# Fitting a nanobody to the helical face of a DUF2564 protein

How does a binder grip a surface where greasy and charged side chains sit side by side? The target, a DUF2564 family protein from Bacillaceae, poses that problem. Its largely helical site mixes valine and leucine with amides, an arginine and several glutamates. Covering the hydrocarbon is generally favorable, but polar groups that lose their water need new partners.

Target sequence: MYVLTNEENEVYTGYNDIQDLNMSIQSAQKIVGRATMSMDEEQLEGATQAVSEARSKLVDANANSTGFDNEFLQQSEKLLSQCEEQLNEAKQ

Starting nanobody: QVQLVESGGGLVQPGRSLRLSCAASGYISSGNDMAWYRQAPGKQRELVASITSYGYILYADSVKGRFTISRDNGKNTVYLQMNSLKPEDTAVYYCNVIGHNYWGQGTQVTVSS

The predicted pose of the binder on its target:
Amino acid sequence: MYVLTNEENEVYTGYNDIQDLNMSIQSAQKIVGRATMSMDEEQLEGATQAVSEARSKLVDANANSTGFDNEFLQQSEKLLSQCEEQLNEAKQ
Amino acid sequence: QVQLVESGGGLVQPGRSLRLSCAASGYISSGNDMAWYRQAPGKQRELVASITSYGYILYADSVKGRFTISRDNGKNTVYLQMNSLKPEDTAVYYCNVIGHNYWGQGTQVTVSS
């Protein structure tokens, strides 16, 4: 395998995608927690957007999965589903 | 171990419709998210649509308003209704359970006059 490893950007692209997903999930969890405690409509909309952005990153990371990251992707999916469930409960 | 069978592809004229089906079999945790991806020759696999067990849906911008993903309740079966097909929709279409690295043969969709 020769990856364009001399292009540090190429080597870190996969790493950056995983780190971006992880950070987006953590951010979404925090924003959802605040929004569901406040029940503020603007915060609930912000939380909805944050969860949507994280899910977009999840499905993109999944498209190029090699199998070594299956457990991380499965855990990420579960965490996002919990966020979506909390938001759905709050909006009722 | 998960096995996925895609079906419903074919050759159609622009503006026509196709309905893809995906049946998942084998051991699958309940509540898994499912998605349709596509890959055109010489291009990377890209998301078309995804649907969670709770019914949350995400579409690629290029297919919004033309494609509809749906899921049979209580089953690991997902559908993709593709309306107003364009030549740029030509690709092999794959379904996938998110977080499970299994990619079947896919189903070919060709949109050509």

Every structure and outcome here is computed, and none has been tested by experiment. Numbering runs sequentially along each chain and follows no antibody scheme. Target residues are marked as such, and all others belong to the nanobody. Each variant is built on and compared with the working design, the best one so far.

## 1. Leu58→Arg + Gly99→Leu

Should Leu58→Arg + Gly99→Leu go into affinity maturation?

Prediction: No; it seems to undermine binding severely. In the starting design, CDR2's Leu58 rests on target Ser56, and the backbone of CDR3's Gly99 hydrogen-bonds to target Asn62 and Gln74. The variant finds no reliable docking arrangement. Leucine may crowd that close backbone approach, though the new arginine could also be responsible.

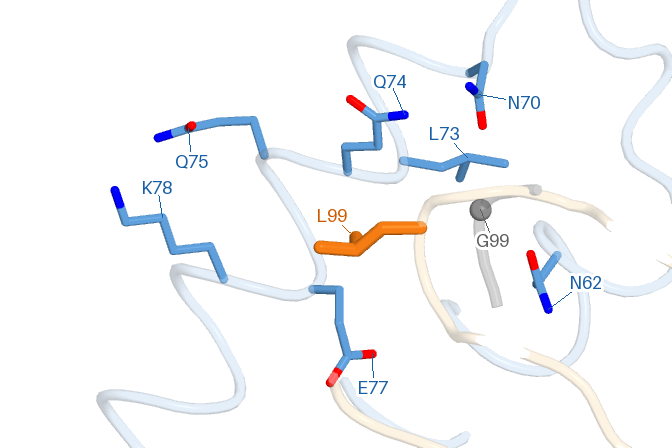
Gly99→Leu near target Asn62, Leu73 and Gln74, with the old residue gray, the new side chain orange and target residues blue. These views use one predicted model apiece and draw its polar contacts as dashes; the description keeps to bonds found in a majority of the models.

## 2. Asp33→Asn + Tyr54→Trp + Tyr56→Arg + Gly99→Arg

What happens to binding if these four changes are introduced?

Prediction: Binding decreases sharply, and no dependable complex emerges. Asparagine removes the charge behind CDR1's salt bridge from Asp33 to target Arg55. In CDR2, the changes replace Tyr54, which lies against target Ser81, and Tyr56, which hydrogen-bonds to target Ser52. Position 99 again gains bulk, one suspect among several.

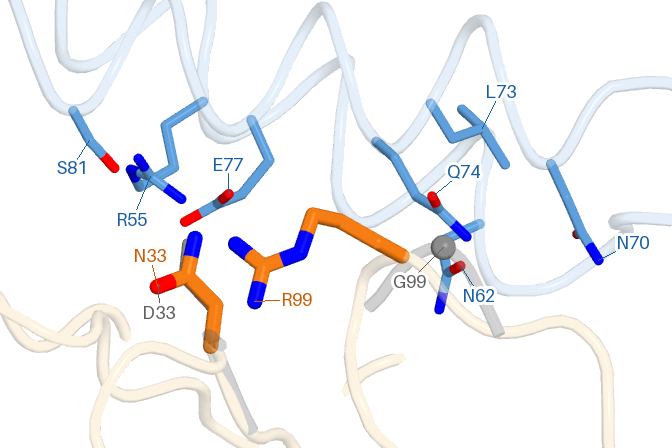
Gly99→Arg and Asp33→Asn, laid onto the earlier pose, near target Arg55, Asn62, Gln74 and Glu77.

## 3. Asp33→Ser + Tyr56→Leu

Is Asp33→Ser + Tyr56→Leu positive, negative or null for affinity?

Prediction: Positive, most likely. Asp33 pairs with target Arg55 but sits beside the like charge of target Glu77. Neutral Ser33 hydrogen-bonds to both and adds a backbone bond to that glutamate, plausibly a good exchange for the salt bridge. Leu56 keeps tyrosine's contact with target Glu84 while giving up its hydrogen bond. The changes share the credit, and both enter the working design.

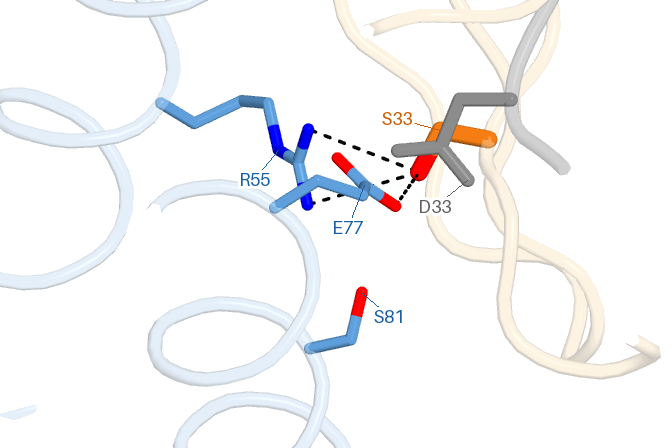
Asp33→Ser with target Arg55, Glu77 and Ser81.

## 4. Ser33→Asp + Ser50→His

Following Ser33→Asp + Ser50→His, how does the nanobody compare with the working design?

Prediction: It binds worse. Aspartate restores both the salt bridge to target Arg55 and the unfavorable closeness to target Glu77. In CDR2, Ser50 only grazes target Val59, whereas histidine presses against target Val59 and Arg55. The result fits a preference for serine at 33, although histidine may contribute.

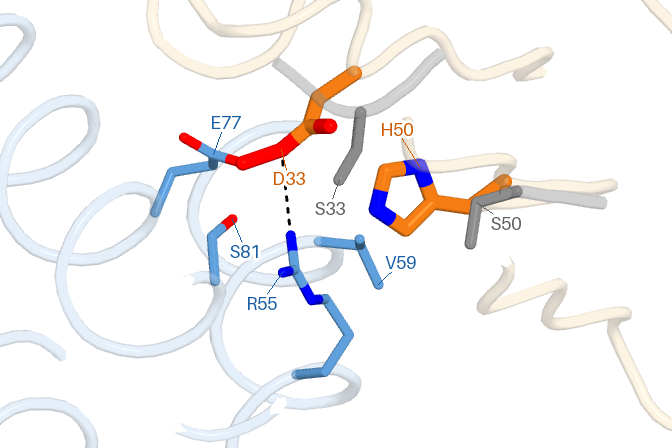
Ser33→Asp and Ser50→His with target Arg55, Val59 and Glu77.

## 5. Ile98→Gln + Asn101→Gln

Does Ile98→Gln + Asn101→Gln belong in the next design?

Prediction: No; it seems to weaken binding greatly. In CDR3, Ile98 touches target Leu58 and Asn62, but polar glutamine keeps only the latter. Gln101 settles against target Asn70, which asparagine merely brushes. Hydrogen bonds from Ser33, framework Tyr37 and Gly99 also disappear, suggesting that the disturbance spreads.

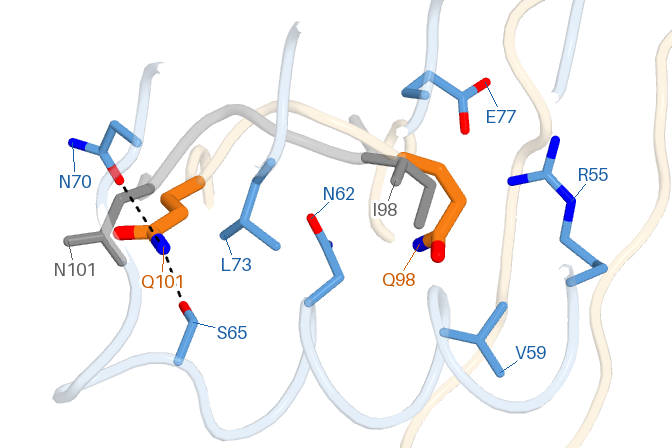
Ile98→Gln and Asn101→Gln with target Val59, Asn62 and Asn70.

## 6. Tyr54→Glu + His100→Tyr

Suppose Tyr54→Glu + His100→Tyr is introduced. How does binding respond?

Prediction: Binding stays about level. Glu54 swaps ring contact with target Glu85 for a meeting of like charges. In CDR3, Tyr100 leans on target Gln74 more firmly than histidine does, and Asn101 gains a bond to the backbone of target Thr66. Gains and losses may cancel. Neither change is kept.

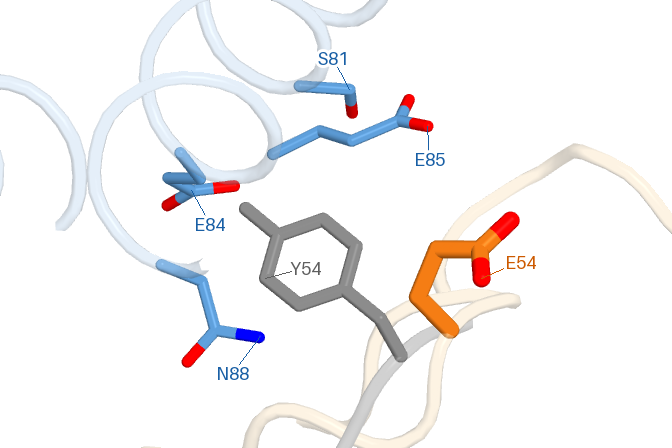
Tyr54→Glu with target Ser81, Glu84, Glu85 and Asn88.

## 7. Ile98→Val + Gly99→Ala

How does Ile98→Val + Gly99→Ala rate for affinity?

Prediction: Most likely positive. Val98 retains isoleucine's contacts with target Leu58 and Asn62. Ala99 preserves both backbone hydrogen bonds and now nestles against target Leu73 and Gln74, so its methyl may fill a small gap. Elsewhere, framework Arg45 gains a bond to target Asn64, and CDR2's Thr52 gains one to target Glu84. Both changes carry forward, with their separate shares unknown.

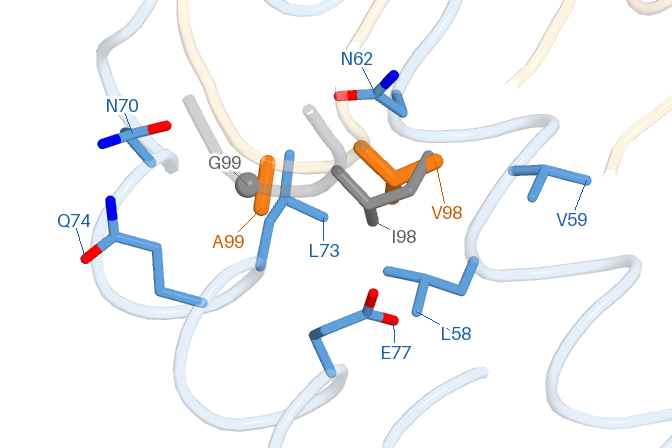
Gly99→Ala and Ile98→Val with target Leu58, Asn62, Leu73 and Gln74.

## 8. Ser50→Ile + Asn96→Glu

With Ser50→Ile + Asn96→Glu, how does binding compare with the working design's?

Prediction: It is far worse, with no credible pose. Isoleucine adds branched bulk where serine skims target Val59. Glutamate puts a longer, charged side chain where CDR3's Asn96 hydrogen-bonds to target Asn62. Either could upset the fit.

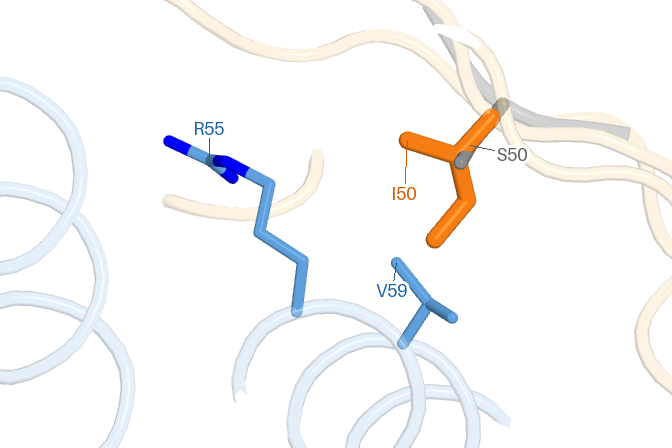
Ser50→Ile, laid onto the earlier pose, near target Arg55 and Val59.

## 9. Gly31→Glu + Ser33→Tyr

Should Gly31→Glu + Ser33→Tyr be taken forward?

Prediction: No; binding seems to suffer badly, and the placement becomes uncertain. In the working design's CDR1, the Gly31 backbone bonds to target Ser81, while Ser33 links target Arg55 and Glu77. Larger residues may block this approach, and glutamate brings negative charge toward an acidic helix.

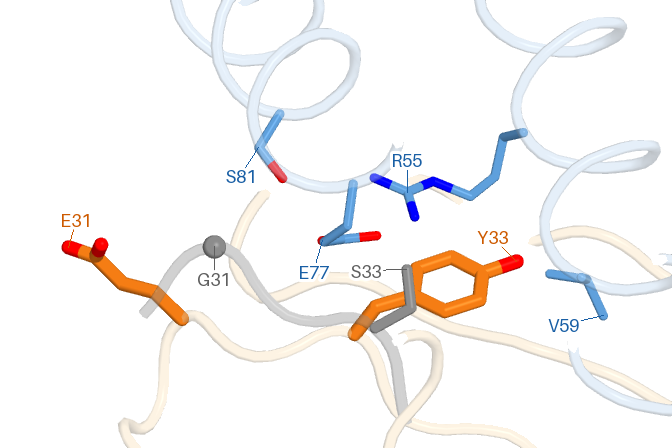
Ser33→Tyr and Gly31→Glu with target Arg55, Glu77 and Ser81.

## 10. Thr52→Asp + Tyr54→Leu

What does Thr52→Asp + Tyr54→Leu do to binding?

Prediction: Binding drops steeply. Thr52 touches target Arg55 and hydrogen-bonds to target Glu84, whereas aspartate confronts that glutamate with another negative charge. Leu54 still reaches target Glu84 and Asn88 but loses target Glu85. Replacing a hydrogen-bond donor with an acid is a plausible cause, though it is not isolated.

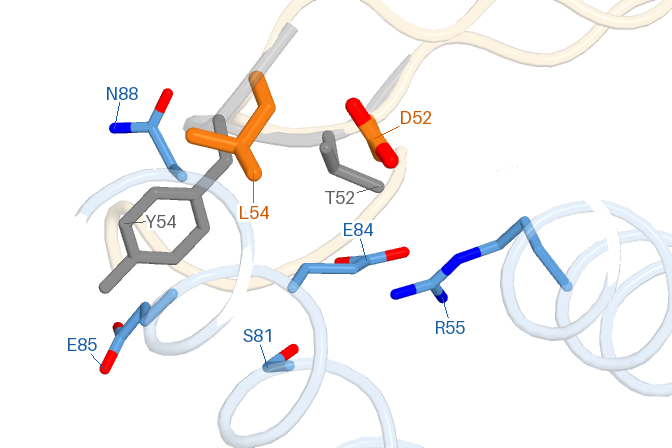
Tyr54→Leu and Thr52→Asp with target Arg55, Glu84, Glu85 and Asn88.

## 11. Ser50→Pro + Val98→Ile

Would Ser50→Pro + Val98→Ile be positive, negative or null for affinity?

Prediction: Strongly negative, most likely. Pro50 makes fuller contact with target Val59, and Ile98 touches the same residues as valine. However, the backbone bonds from Gly31 to target Ser81 and from Ser33 to target Glu77 vanish, as does Tyr37's packing against target Val59. Since earlier working designs accommodate Ile98, distortion of the strand by proline seems the likelier explanation.

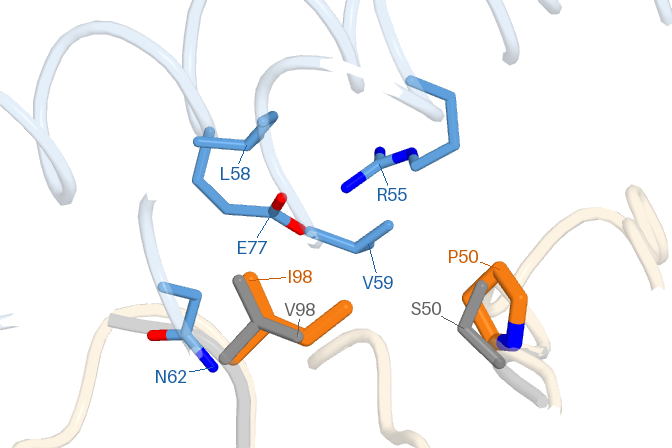
Val98→Ile and Ser50→Pro with target Leu58, Val59 and Asn62.

## 12. Gly31→His + Ser33→Lys

After Gly31→His + Ser33→Lys, how does the nanobody measure up to the working design?

Prediction: It binds much worse and has no trustworthy pose. Lysine could in principle pair with target Glu77, but target Arg55, serine's other partner, is close by. Histidine adds a ring where glycine's backbone meets target Ser81. As in variant 9, enlarging both positions may crowd CDR1.

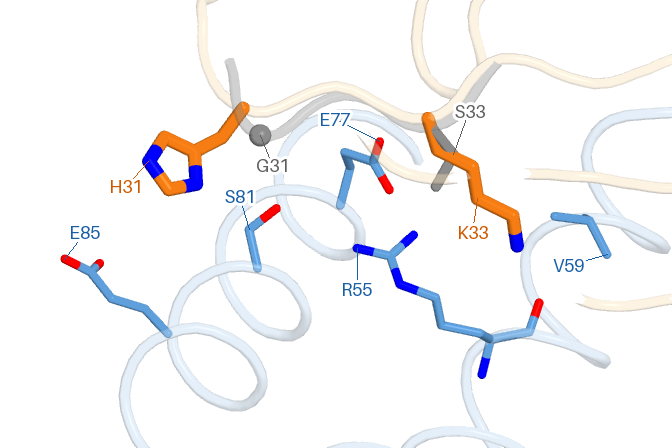
Ser33→Lys and Gly31→His, laid onto the earlier pose, near target Arg55, Glu77 and Ser81.

## 13. Thr52→Ser + Ser53→Gly + Leu58→Val + His100→Thr

Should these four changes go into affinity maturation?

Prediction: Yes; they seem to boost binding. Ser52 keeps the hydrogen bond to target Glu84, and Val58 still lies against target Arg55 and Ser56. Position 53 has no steady contact before or after, and position 100 remains marginal. Nearby packing shifts: Leu56 trades target Arg55 for Val51, Val98 trades target Leu58 for Val59, and Tyr37 closes on target Asn62. Smaller side chains may let the surfaces settle, but the contacts single out no cause. All four join the working design.

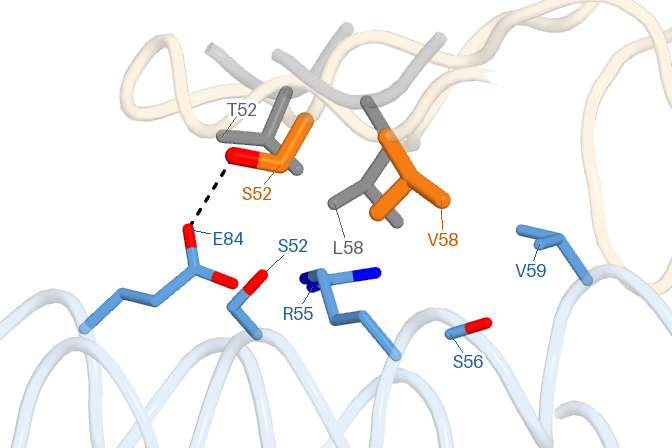
Leu58→Val and Thr52→Ser with target Arg55, Ser56 and Glu84.

## 14. Ser50→Gly + Tyr54→Phe + Val98→Leu + Asn101→Glu

If these four changes are made, what happens to binding?

Prediction: Binding decreases greatly. Gly50 loses serine's contact with target Val59, and Phe54 no longer reaches target Asn88. Glu101 touches target Gly67 in place of a hydrogen bond to target Asn70. Leu98 adds contact with target Leu58, but Ser33 loses its backbone bond and residues 52 and 58 shed contacts. Several small losses may add up.

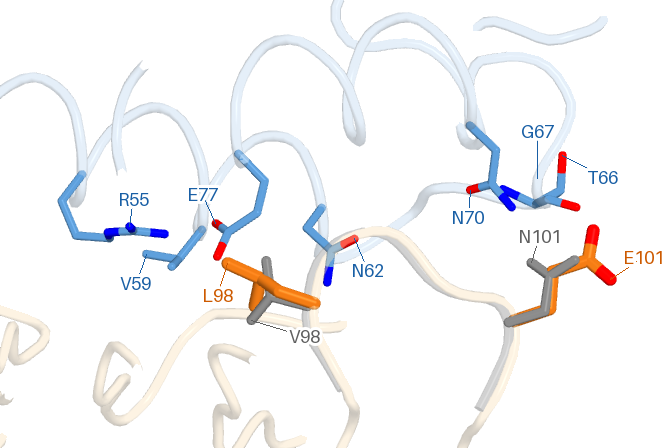
Val98→Leu and Asn101→Glu with target Val59, Asn62, Gly67 and Asn70.

## 15. Ser33→Tyr + Ser52→Tyr + Tyr54→Arg + Asn96→Tyr

How do these four changes rate for affinity?

Prediction: Negative, most likely, and the nanobody docks differently. Tyr33 rests on target Arg55 without serine's hydrogen bonds. Tyr52 bonds to target Glu85 instead of Glu84, and Arg54 exchanges broad ring contact for a backbone bond to target Asn88. Tyr96 meets target Val59, abandoning the bond to target Asn62. The added rings may be too large for the previous arrangement.

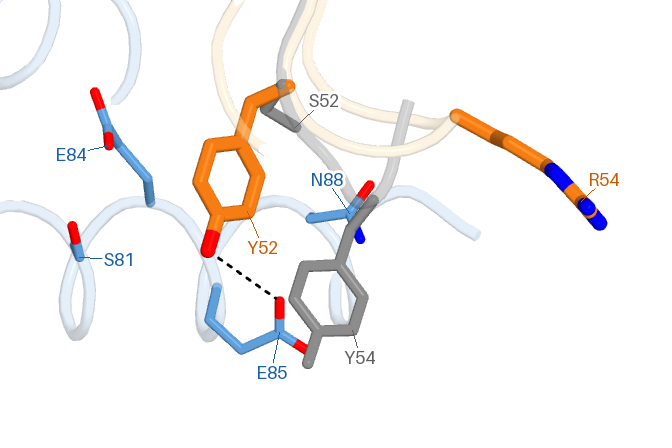
Ser52→Tyr and Tyr54→Arg near target Glu84, Glu85 and Asn88, with the old binder laid onto the new pose.

## 16. Ser50→Arg + Leu56→Val + Val58→Pro + Asn96→Arg

Following these changes, how does binding compare with the working design's?

Prediction: It is far worse, and no convincing complex forms. Long, charged arginines replace compact residues facing target Val59 and Asn62. Valine shortens the side chain spanning target Val51, Ser52 and Glu84, while proline constrains the backbone opposite target Arg55 and Ser56. The causes cannot be separated.

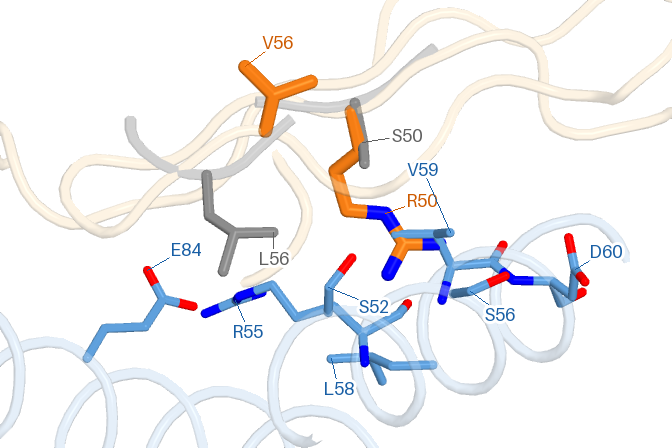
Ser50→Arg and Leu56→Val, laid onto the earlier pose, near target Ser52, Arg55, Val59 and Glu84.

## 17. Ser52→Gly + Leu56→Met + Asn96→Asp + Ala99→Ile

Do these four changes merit a place in the design?

Prediction: No; they seem to damage binding heavily, leaving the docking unresolved. Glycine deletes the hydroxyl that bonds to target Glu84, and methionine makes side chain 56 more flexible. Aspartate cannot donate a hydrogen bond to target Asn62 as asparagine can. Isoleucine may overfill the space beside target Leu73 and Gln74.

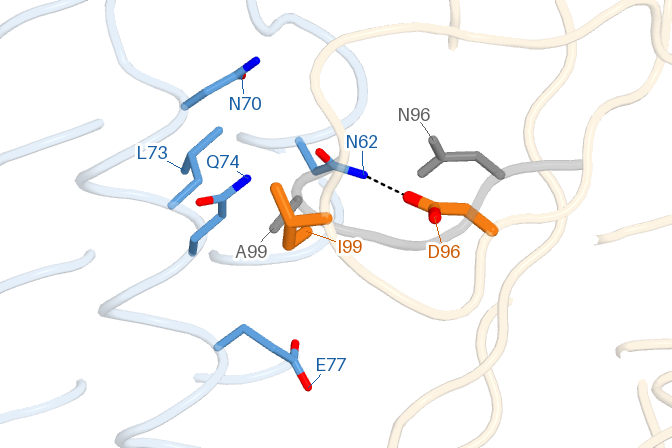
Ala99→Ile and Asn96→Asp with target Asn62, Leu73 and Gln74.

## 18. Gly31→Thr + Asn32→Met + Ser52→Pro + Ala99→Ser

Suppose these four changes are introduced. What becomes of binding?

Prediction: Binding falls sharply, with no reliable placement. Gly31 and Asn32 only brush the target near its Glu77, so their contacts explain little. Proline removes the hydrogen-bond donor facing target Glu84. Ser99 is small, but its hydroxyl may suit target Leu73 less well than a plain methyl does.

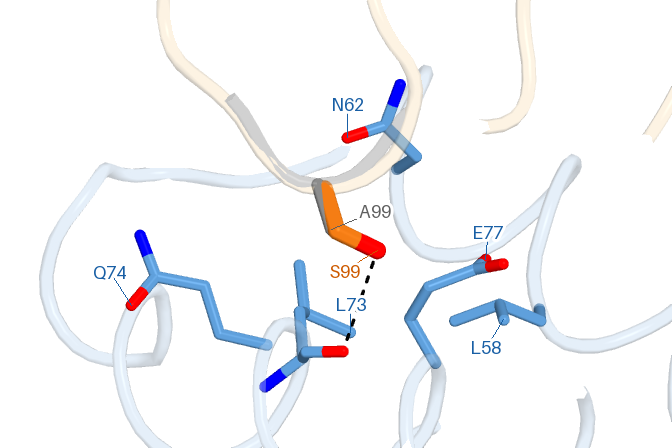
Ala99→Ser with target Asn62, Leu73 and Gln74.

## 19. Ser52→Tyr + Ala99→Ser + Thr100→Leu + Asn101→His

Are these four changes positive, negative or null for affinity?

Prediction: Very negative, most likely, and the pose is uncertain. Tyrosine replaces the short link to target Glu84, and serine again adds polarity beside target Leu73. Leucine enlarges a marginal contact, while histidine replaces the amide bonded to target Asn70. Ser99 features in two large losses, but is never tested alone.

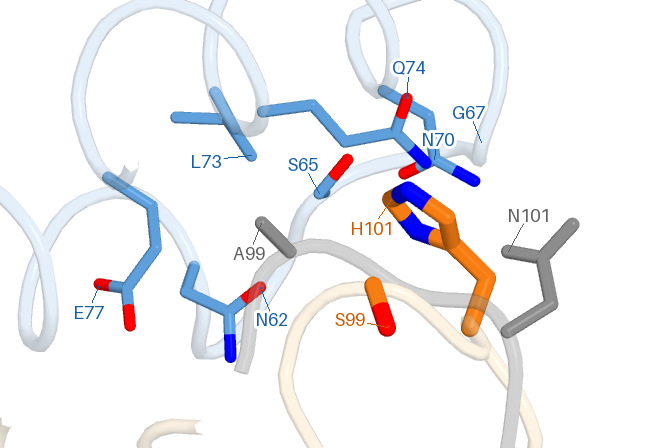
Ala99→Ser and Asn101→His, laid onto the earlier pose, near target Asn62, Asn70, Leu73 and Gln74.

## The resulting design

Variant 13 is the best overall, with a confidently modelled interface and far better predicted binding than the start. It carries Asp33→Ser + Thr52→Ser + Ser53→Gly + Tyr56→Leu + Leu58→Val + Ile98→Val + Gly99→Ala + His100→Thr.

Final sequence: QVQLVESGGGLVQPGRSLRLSCAASGYISSGNSMAWYRQAPGKQRELVASISGYGLIVYADSVKGRFTISRDNGKNTVYLQMNSLKPEDTAVYYCNVVATNYWGQGTQVTVSS

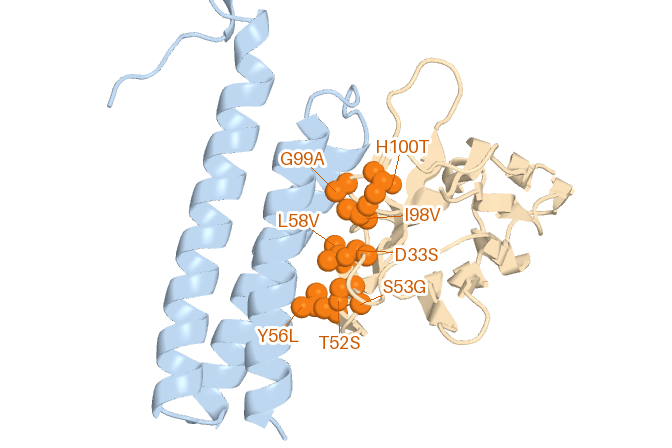
The whole final complex, with the target pale blue, the nanobody pale orange and side chains that differ from the start as orange spheres.

## What does this target want from a binder?

The predictions favor compact side chains and neutral hydrogen-bonding groups, although every preference is inferred from grouped changes. Serine at 33 bridges target Arg55 and Glu77, a small hydroxyl at 52 serves target Glu84, and Asn96 and Asn101 pair with target Asn62 and Asn70.

For packing, they favor Val98 against target Val59 and Asn62, and Ala99 against target Leu73 and Gln74, with its backbone bonds intact. Leu56 covers target Val51, Val58 meets target Arg55 and Ser56, and Tyr54 spreads along the helix from target Ser81 to Asn88. Ser50 and framework Leu47 and Tyr37 surround target Val59, while Tyr37 and Arg45 add hydrogen bonds around target Asn62 to Asn64.

The predictions disfavor acids at 33 or 52, bulk at 31, 33 or 52, and anything larger or more polar than alanine at 99. Every variant replacing Ser50 or Asn96 also loses ground. An added contact appears to be worth little if it costs the surrounding hydrogen bonds.